# Engineering a nanobody against a PqqD family protein

Target, a PqqD family protein from Mycobacteriaceae: MASMLGSQVVHETIDGETVLINLATGSYYSLEGTAADLWSRLLAGEATADTAATLAAEHNGDAAAIEGTIAAFHQHLFEHGLIIAAPVPMPVSDSADLGTFQAPELHVYTDLREHLLADPVHDVDRETGWPAVAPER

Starting nanobody, numbered sequentially rather than by an antibody scheme: EVKLVESGGGLVQPGGSLRLSCAASGSSPRFILMGWYRQTPGKQRDLVADILLGGVTNYGDSVKGRFTISRDNTKNTVYLQMNSLKPEDTAVYYCYGMSIRGKTYWGQGTQVTVSS

Structure prediction before any mutation:
Amino acid sequence: MASMLGSQVVHETIDGETVLINLATGSYYSLEGTAADLWSRLLAGEATADTAATLAAEHNGDAAAIEGTIAAFHQHLFEHGLIIAAPVPMPVSDSADLGTFQAPELHVYTDLREHLLADPVHDVDRETGWPAVAPER
Amino acid sequence: EVKLVESGGGLVQPGGSLRLSCAASGSSPRFILMGWYRQTPGKQRDLVADILLGGVTNYGDSVKGRFTISRDNTKNTVYLQMNSLKPEDTAVYYCYGMSIRGKTYWGQGTQVTVSS
Repeated sequence: MASMLGSQVVHETIDGETVLINLATGSYYSLEGTAADLWSRLLAGEATADTAATLAAEHNGDAAAIEGTIAAFHQHLFEHGLIIAAPVPMPVSDSADLGTFQAPELHVYTDLREHLLADPVHDVDRETGWPAVAPER
Repeated sequence: EVKLVESGGGLVQPGGSLRLSCAASGSSPRFILMGWYRQTPGKQRDLVADILLGGVTNYGDSVKGRFTISRDNTKNTVYLQMNSLKPEDTAVYYCYGMSIRGKTYWGQGTQVTVSS
């Protein structure tokens, strides 16, 4: 419980957005809204069942359906090496009623440096590969 | 509108120091990676240094040990402390940042000149 983080994972949350970087793979991830909240609760050591009960009350959803959704999210974190323990598998609900609870999403970006090089700024000077130095930019 | 604004460039004697700053506008996204590239006329751009949101740094070989990169995540600002400057450090220094959504932004550049 003290550390769920993968050994080479760094993270930071600012203004409700969380970034995670797996330094071993060079991949990075973003979490917002529900996903960022669930991440912070997981790191705080909150039990998944307790988190689900709290969110079910807040969102008028079914606690078991929400618990299953959280477990699936934790599984995705584990598959990317962001946490070190696989979650307990949860039964799939036929009729998941999440109320207003929005399912968390893990946004995945592979190879941070490749992403930087593959998507240059549209105003970059073609000859130099840099923005023009003129002040009107 | 996202803007990166460099400051701190100028003329300095060999062996001197400069501190560059790059501040993102208030409407800018949070950057997962911020850093500096430099370019001399007629040459390809070189990585100077960059720093990840978690504080992990990366330096170009020619500046390692002389330059120090840092960032203030609450101000969305990156700094470059340049010590023991040499004439070959003369270049336009460009700030860059990559958002958490993967889009890259560049500053307009600031001239650094190391000359007697």

All structures and effects on binding are computed estimates, none tested by experiment.

1. The first candidate carried G102L/T104I in the nanobody's CDR3. The G102 backbone had hydrogen-bonded to target H115, while T104 had no stable partner. The calculation disfavored the pair, and no reliable pose emerged. Glycine allows backbone angles that leucine resists, so the loop may have lost a useful shape.

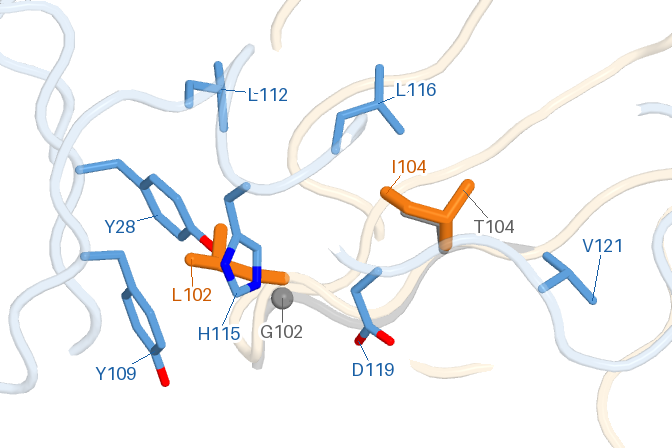
G102L/T104I overlaid on the earlier pose near target L112, H115 and L116, with old side chains gray, new ones orange and target residues blue. Here and below, any dashes link polar atoms that lie close in one sampled model; the text follows the consensus of the predictions, so the two can differ.

2. R30M/R101Q replaced two arginines. In CDR1, R30 had hydrogen-bonded to the backbone of target I14 and E17; in CDR3, R101 had formed salt bridges with target E17 and E32. Predicted affinity fell, and the binder's placement became uncertain. Removing positive charge beside this acidic patch was the likely cost.

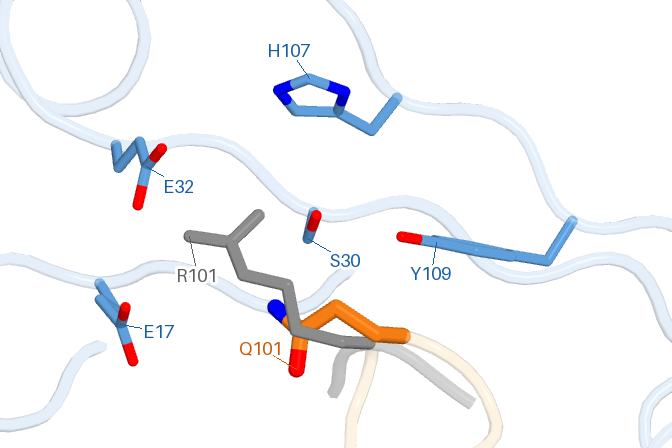
R101Q overlaid on the earlier pose near target E17, S30 and E32.

3. L52R/Y105K altered a CDR2 leucine that rested on target I21 and a CDR3 tyrosine with no lasting contact. This candidate ranked lower and could not be positioned reliably. A charged arginine may have been a poor neighbor for the nonpolar isoleucine.

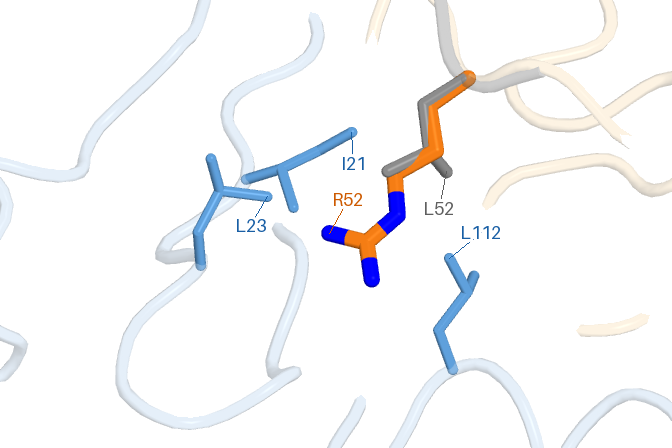
L52R overlaid on the earlier pose near target I21, L23 and L112.

4. L52W/L53G changed adjacent CDR2 leucines, which had lain against target I21 and against target E12 and V19, respectively. The result was inferior by the score, with no dependable pose. Tryptophan may have crowded one site while glycine left the other empty.

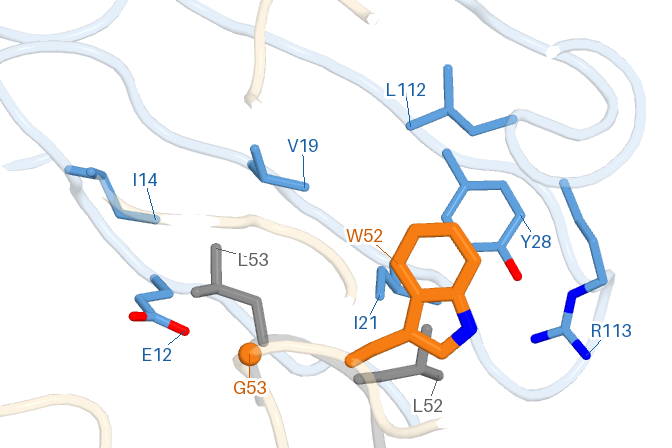
L52W/L53G with target E12, V19 and I21.

5. In CDR3, M98H/I100V replaced a methionine touching target Y28 and L112 and an isoleucine touching target E17, V19 and S30. Predicted affinity rose, making this the current lead. In a shifted pose, H98 still met L112 and hydrogen-bonded to target D111, while the V100 backbone bonded to Y28. Binder L33 and D50 reached target H115, and binder L52 reached target L116. Histidine's ability to combine packing with hydrogen bonding plausibly helped, although neither swap was tested alone.

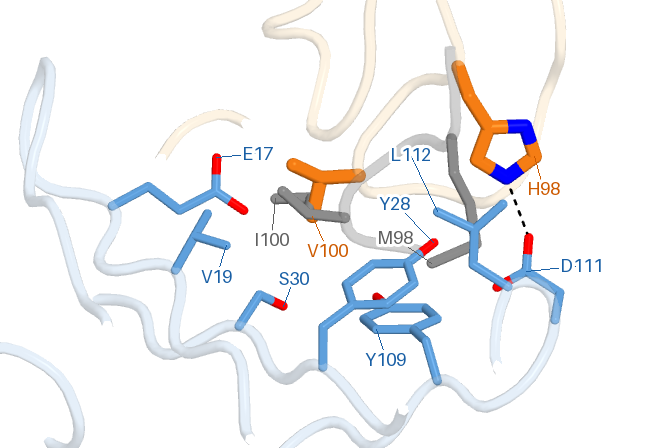
M98H/I100V with target V19, Y28, D111 and L112.

6. N58I/H98T exchanged a CDR2 asparagine that grazed target P120 and the histidine that engaged target D111 and L112. The combination was computed to be unfavorable. The pose moved, I58 made only glancing contacts, and T98 scarcely reached L112. Threonine was probably too short to preserve the bond to D111.

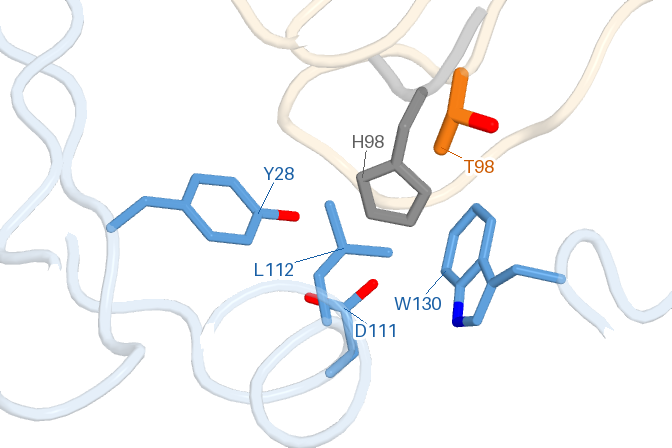
H98T with target Y28, D111 and L112.

7. L53E/G54T changed the CDR2 leucine lying on target E12 and V19, together with a glycine that brushed target V10. Predicted affinity fell sharply, and no trustworthy pose was found. Glutamate would have placed negative charge beside acidic E12 and nonpolar V19, a likely mismatch with both.

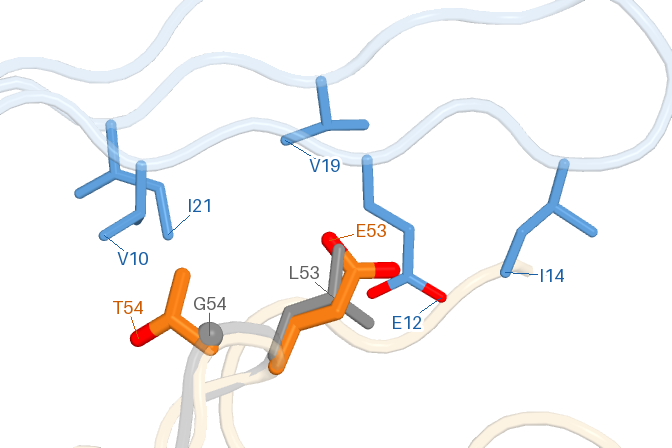
L53E/G54T overlaid on the earlier pose near target V10, E12 and V19.

8. L33V/G54M shortened the CDR1 leucine on target H115 and added a side chain to the glycine near target V10. The candidate was disfavored. M54 spread across target V10, H11 and V19 through I21, but V33 only skimmed target L112 and H115. Binder Y37 also left target W130, and binder R45 approached the like-charged target R137. These costs may have outweighed the added packing.

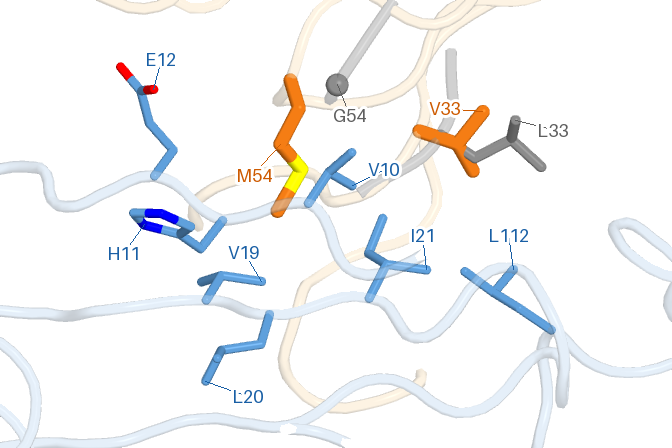
L33V/G54M with target V10, V19, I21 and L112.

9. R30T/R101Y revisited the arginines. Both had formed salt bridges with target E17; R30 also touched target I14, and R101 paired with target E32. The score was inferior to that of the current lead. After a pose shift, T30 made little contact, while Y101 hydrogen-bonded to both glutamates. Neutral hydrogen bonds apparently did not make up for the lost charge pairing.

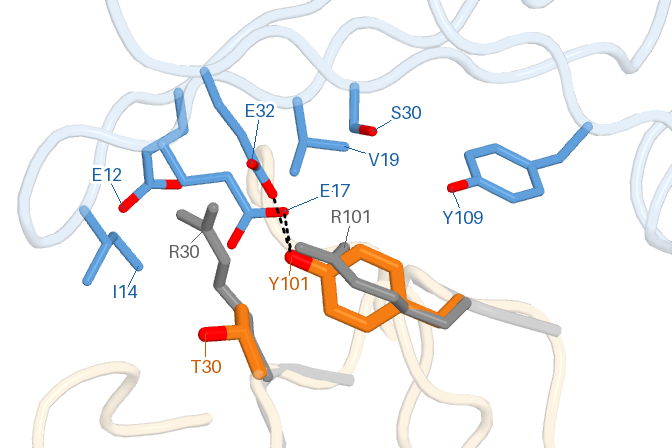
R30T/R101Y with target I14, E17 and E32.

10. L33Y/V100Y put tyrosines in place of the leucine on target H115 and the valine whose backbone bonded to target Y28. It ranked lower. Y33 met target L112 and H115, and Y100 bonded to target E17 while covering target V19, Y28 and S30. However, the pose shifted and binder I32 and H98 both lost L112, suggesting that the rings displaced existing packing.

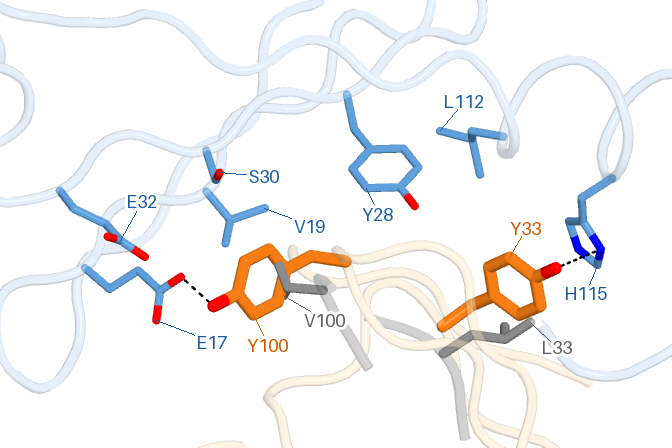
L33Y/V100Y with target E17, Y28, L112 and H115.

11. L52K/N58I replaced the leucine touching target I21 and L116 and the asparagine at the edge of target P120. Predicted affinity declined. I58 settled against P120, but K52 traded I21 for target L23, and binder L33 and D50 lost target H115. As with arginine earlier, a charged residue at position 52 may have suited these nonpolar surroundings poorly.

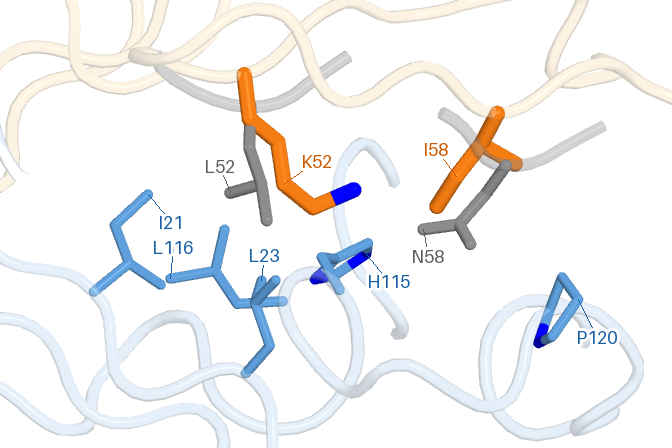
L52K/N58I with target I21, L23, L116 and P120.

12. L33F/S99I enlarged the leucine on target H115 and a CDR3 serine that lightly touched target Y28. The calculation disfavored these swaps. F33 met target L112 and H115, whereas I99 gained nothing. As the pose moved, binder I32 lost target I21 and L112, and binder V100 lost its backbone bond to Y28. Extra bulk again seemed to disturb neighboring contacts.

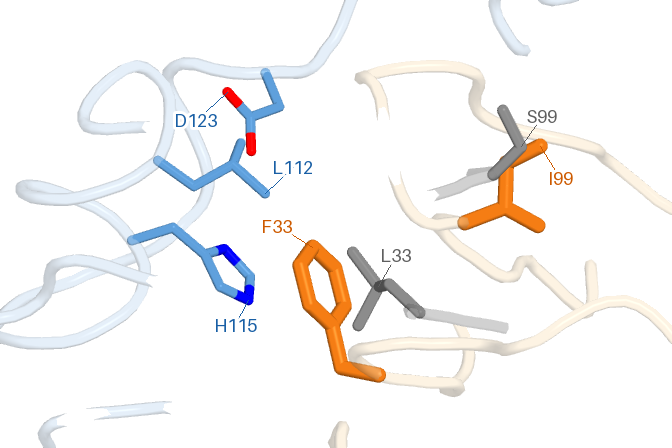
L33F/S99I with target L112, H115 and D123.

13. In CDR2, D50G/L53V removed the aspartate bonded to target H115 and shortened the leucine on target E12 and V19. Predicted affinity was essentially unchanged, and the current lead stayed. The bond to H115 disappeared, but in a shifted pose V53 added target H11, the binder G54 backbone bonded to E12, and binder L52 and N58 reached target W130. Gains and losses may have canceled.

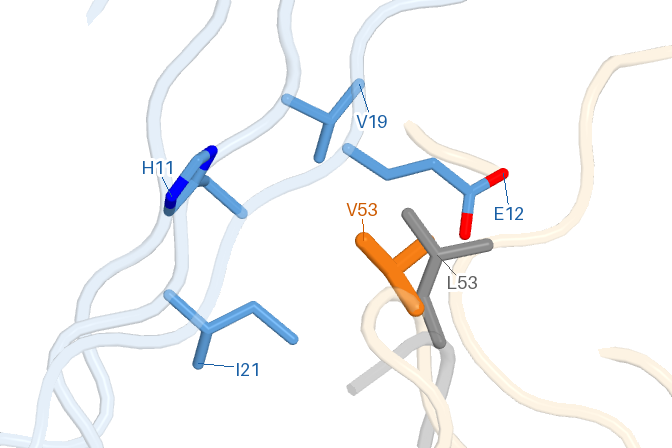
L53V with target H11, E12, V19 and I21.

14. L53I/S99A changed the same leucine on target E12 and V19, along with the serine bordering target Y28. The candidate ranked higher and became the current lead. The pose adjusted, I53 added target I14, and binder V100 reached target Y109, while A99 remained at the margin of Y28. Isoleucine's branching may have fitted the target strands better, though its effect was not separated from alanine's.

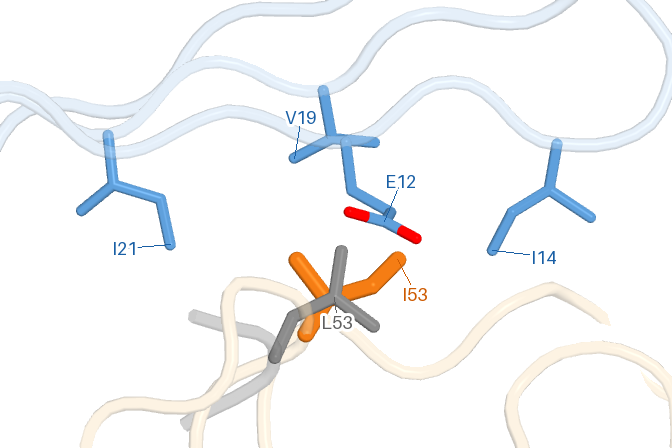
L53I with target E12, I14, V19 and I21.

15. In CDR1, I32V/L33M replaced an isoleucine touching target V19, I21, Y28 and L112 and a leucine now touching target L112 and H115. This pair was computed to be favorable and was carried forward. V32 gave up only L112, while M33 kept the leucine's partners and added target W130. Binder I53 exchanged target E12 and I14 for V10, H11 and I21. Flexible methionine beside a smaller neighbor may have provided reach without the crowding of an aromatic ring.

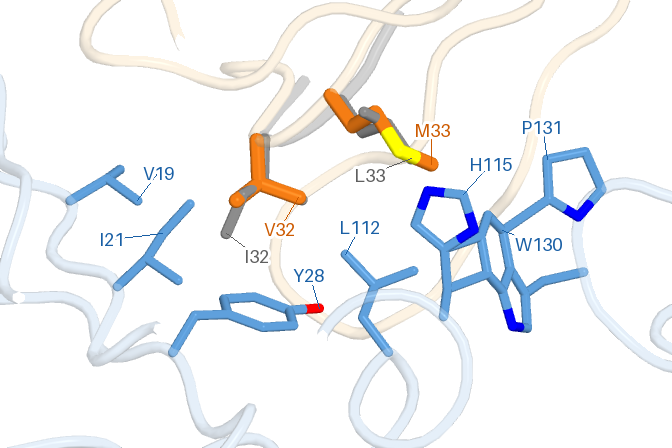
I32V/L33M with target I21, Y28, H115 and W130.

16. H98G/A99I removed the histidine engaging target D111 and L112 and enlarged the alanine near target Y28. The candidate was far inferior by the score, and its binding position was unresolved. Glycine could supply neither the side-chain hydrogen bond nor the packing, and isoleucine may have added crowding.

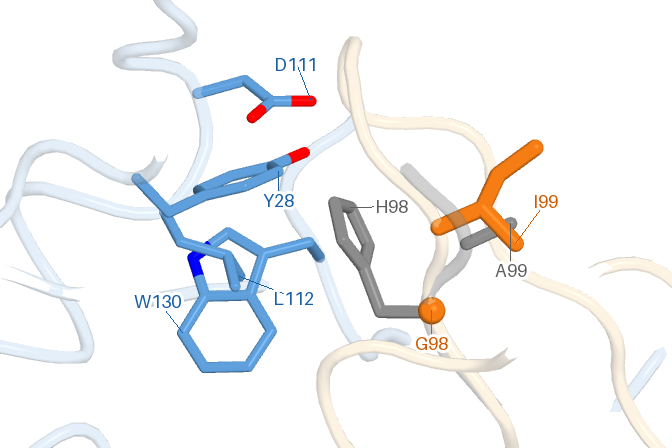
H98G/A99I overlaid on the earlier pose near target Y28, D111 and L112.

17. G55D/T104D introduced aspartates at a CDR2 glycine with no consistent contact and a CDR3 threonine that grazed target W130. The calculation favored this candidate, which became the current lead. D55 lay against target R126, while D104 had no stable partner. The pose shifted, giving binder R30 a salt bridge with target E12 and hydrogen bonds to the backbone of target E12 and E17. Charge complementarity near R126 may have helped, but the local contacts did not explain the repositioning.

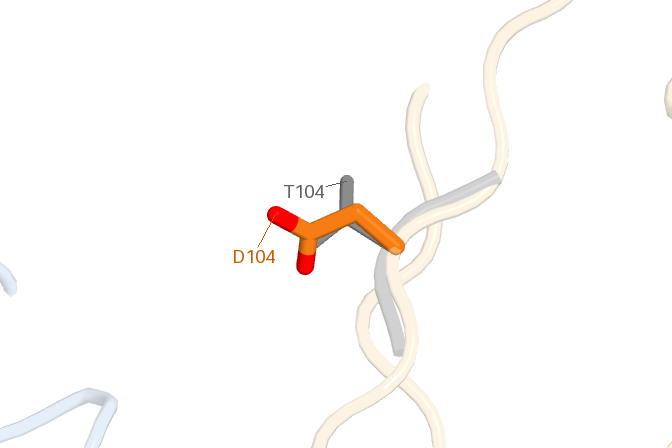
T104D, with the previous binder overlaid on the new pose and no target residue close enough to draw.

18. I53W/G102D replaced the isoleucine spanning target V10, H11, E12, V19 and I21 and the glycine lightly touching target Y28 and D111. Predicted affinity dropped steeply. W53 hydrogen-bonded to the backbone of E12 and V19, but the pose moved and binder R30 lost its bonds to E12 and the target E17 backbone, pairing instead with target D15. Tryptophan's bulk probably disrupted the fit, and D102 may have been repelled by D111.

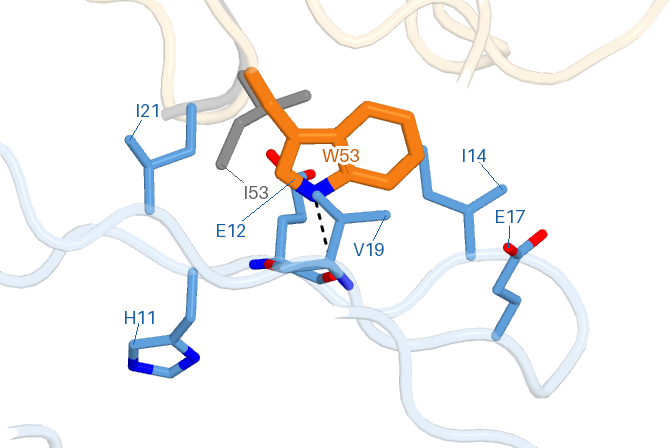
I53W, with the previous binder overlaid on the new pose, near target E12, I14, V19 and I21.

Candidate 17 was the best overall, carrying I32V/L33M/L53I/G55D/M98H/S99A/I100V/T104D. It ranked far above the starting nanobody, and its interface was predicted with confidence.

Final nanobody: EVKLVESGGGLVQPGGSLRLSCAASGSSPRFVMMGWYRQTPGKQRDLVADILIGDVTNYGDSVKGRFTISRDNTKNTVYLQMNSLKPEDTAVYYCYGHAVRGKDYWGQGTQVTVSS

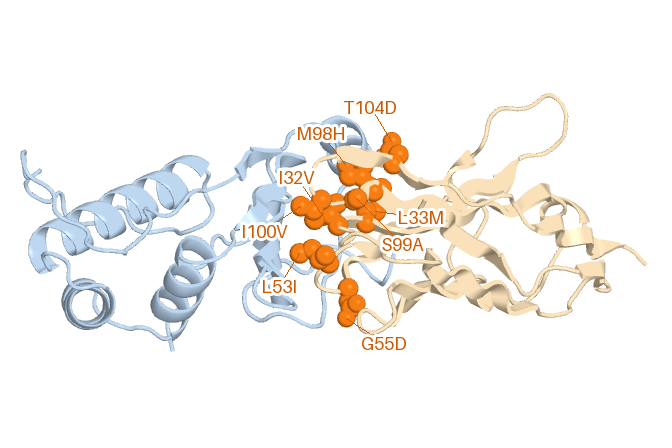
The final complex, with the target pale blue, the binder pale orange and side chains that differ from the start shown as orange spheres.

Because the swaps came in pairs, preferences at single positions remain inferences. The predictions favor moderately sized aliphatic side chains at binder positions 32, 52, 53 and 100, covering target V10, V19, I21, Y28, Y109 and L116, with a flexible methionine at 33 against target L112 and H115.

Around this nonpolar center, they favor binder R30 and R101 facing target E12, E17 and E32, supported by framework R71 pairing with E12. Binder H98 supplies hydrogen bonds to target Y28 and D111 and packing against L112. The best design also has aspartate at 55 beside target R126 and small residues at 54, 99 and 102; the bond from binder D50 to target H115 appears more negotiable.

The predictions argue against removing both arginines, shortening the side chain at 98, placing charge at 52 or 53, or introducing aromatic bulk at 33, 52, 53 or 100. New contacts tended not to pay when they displaced established ones.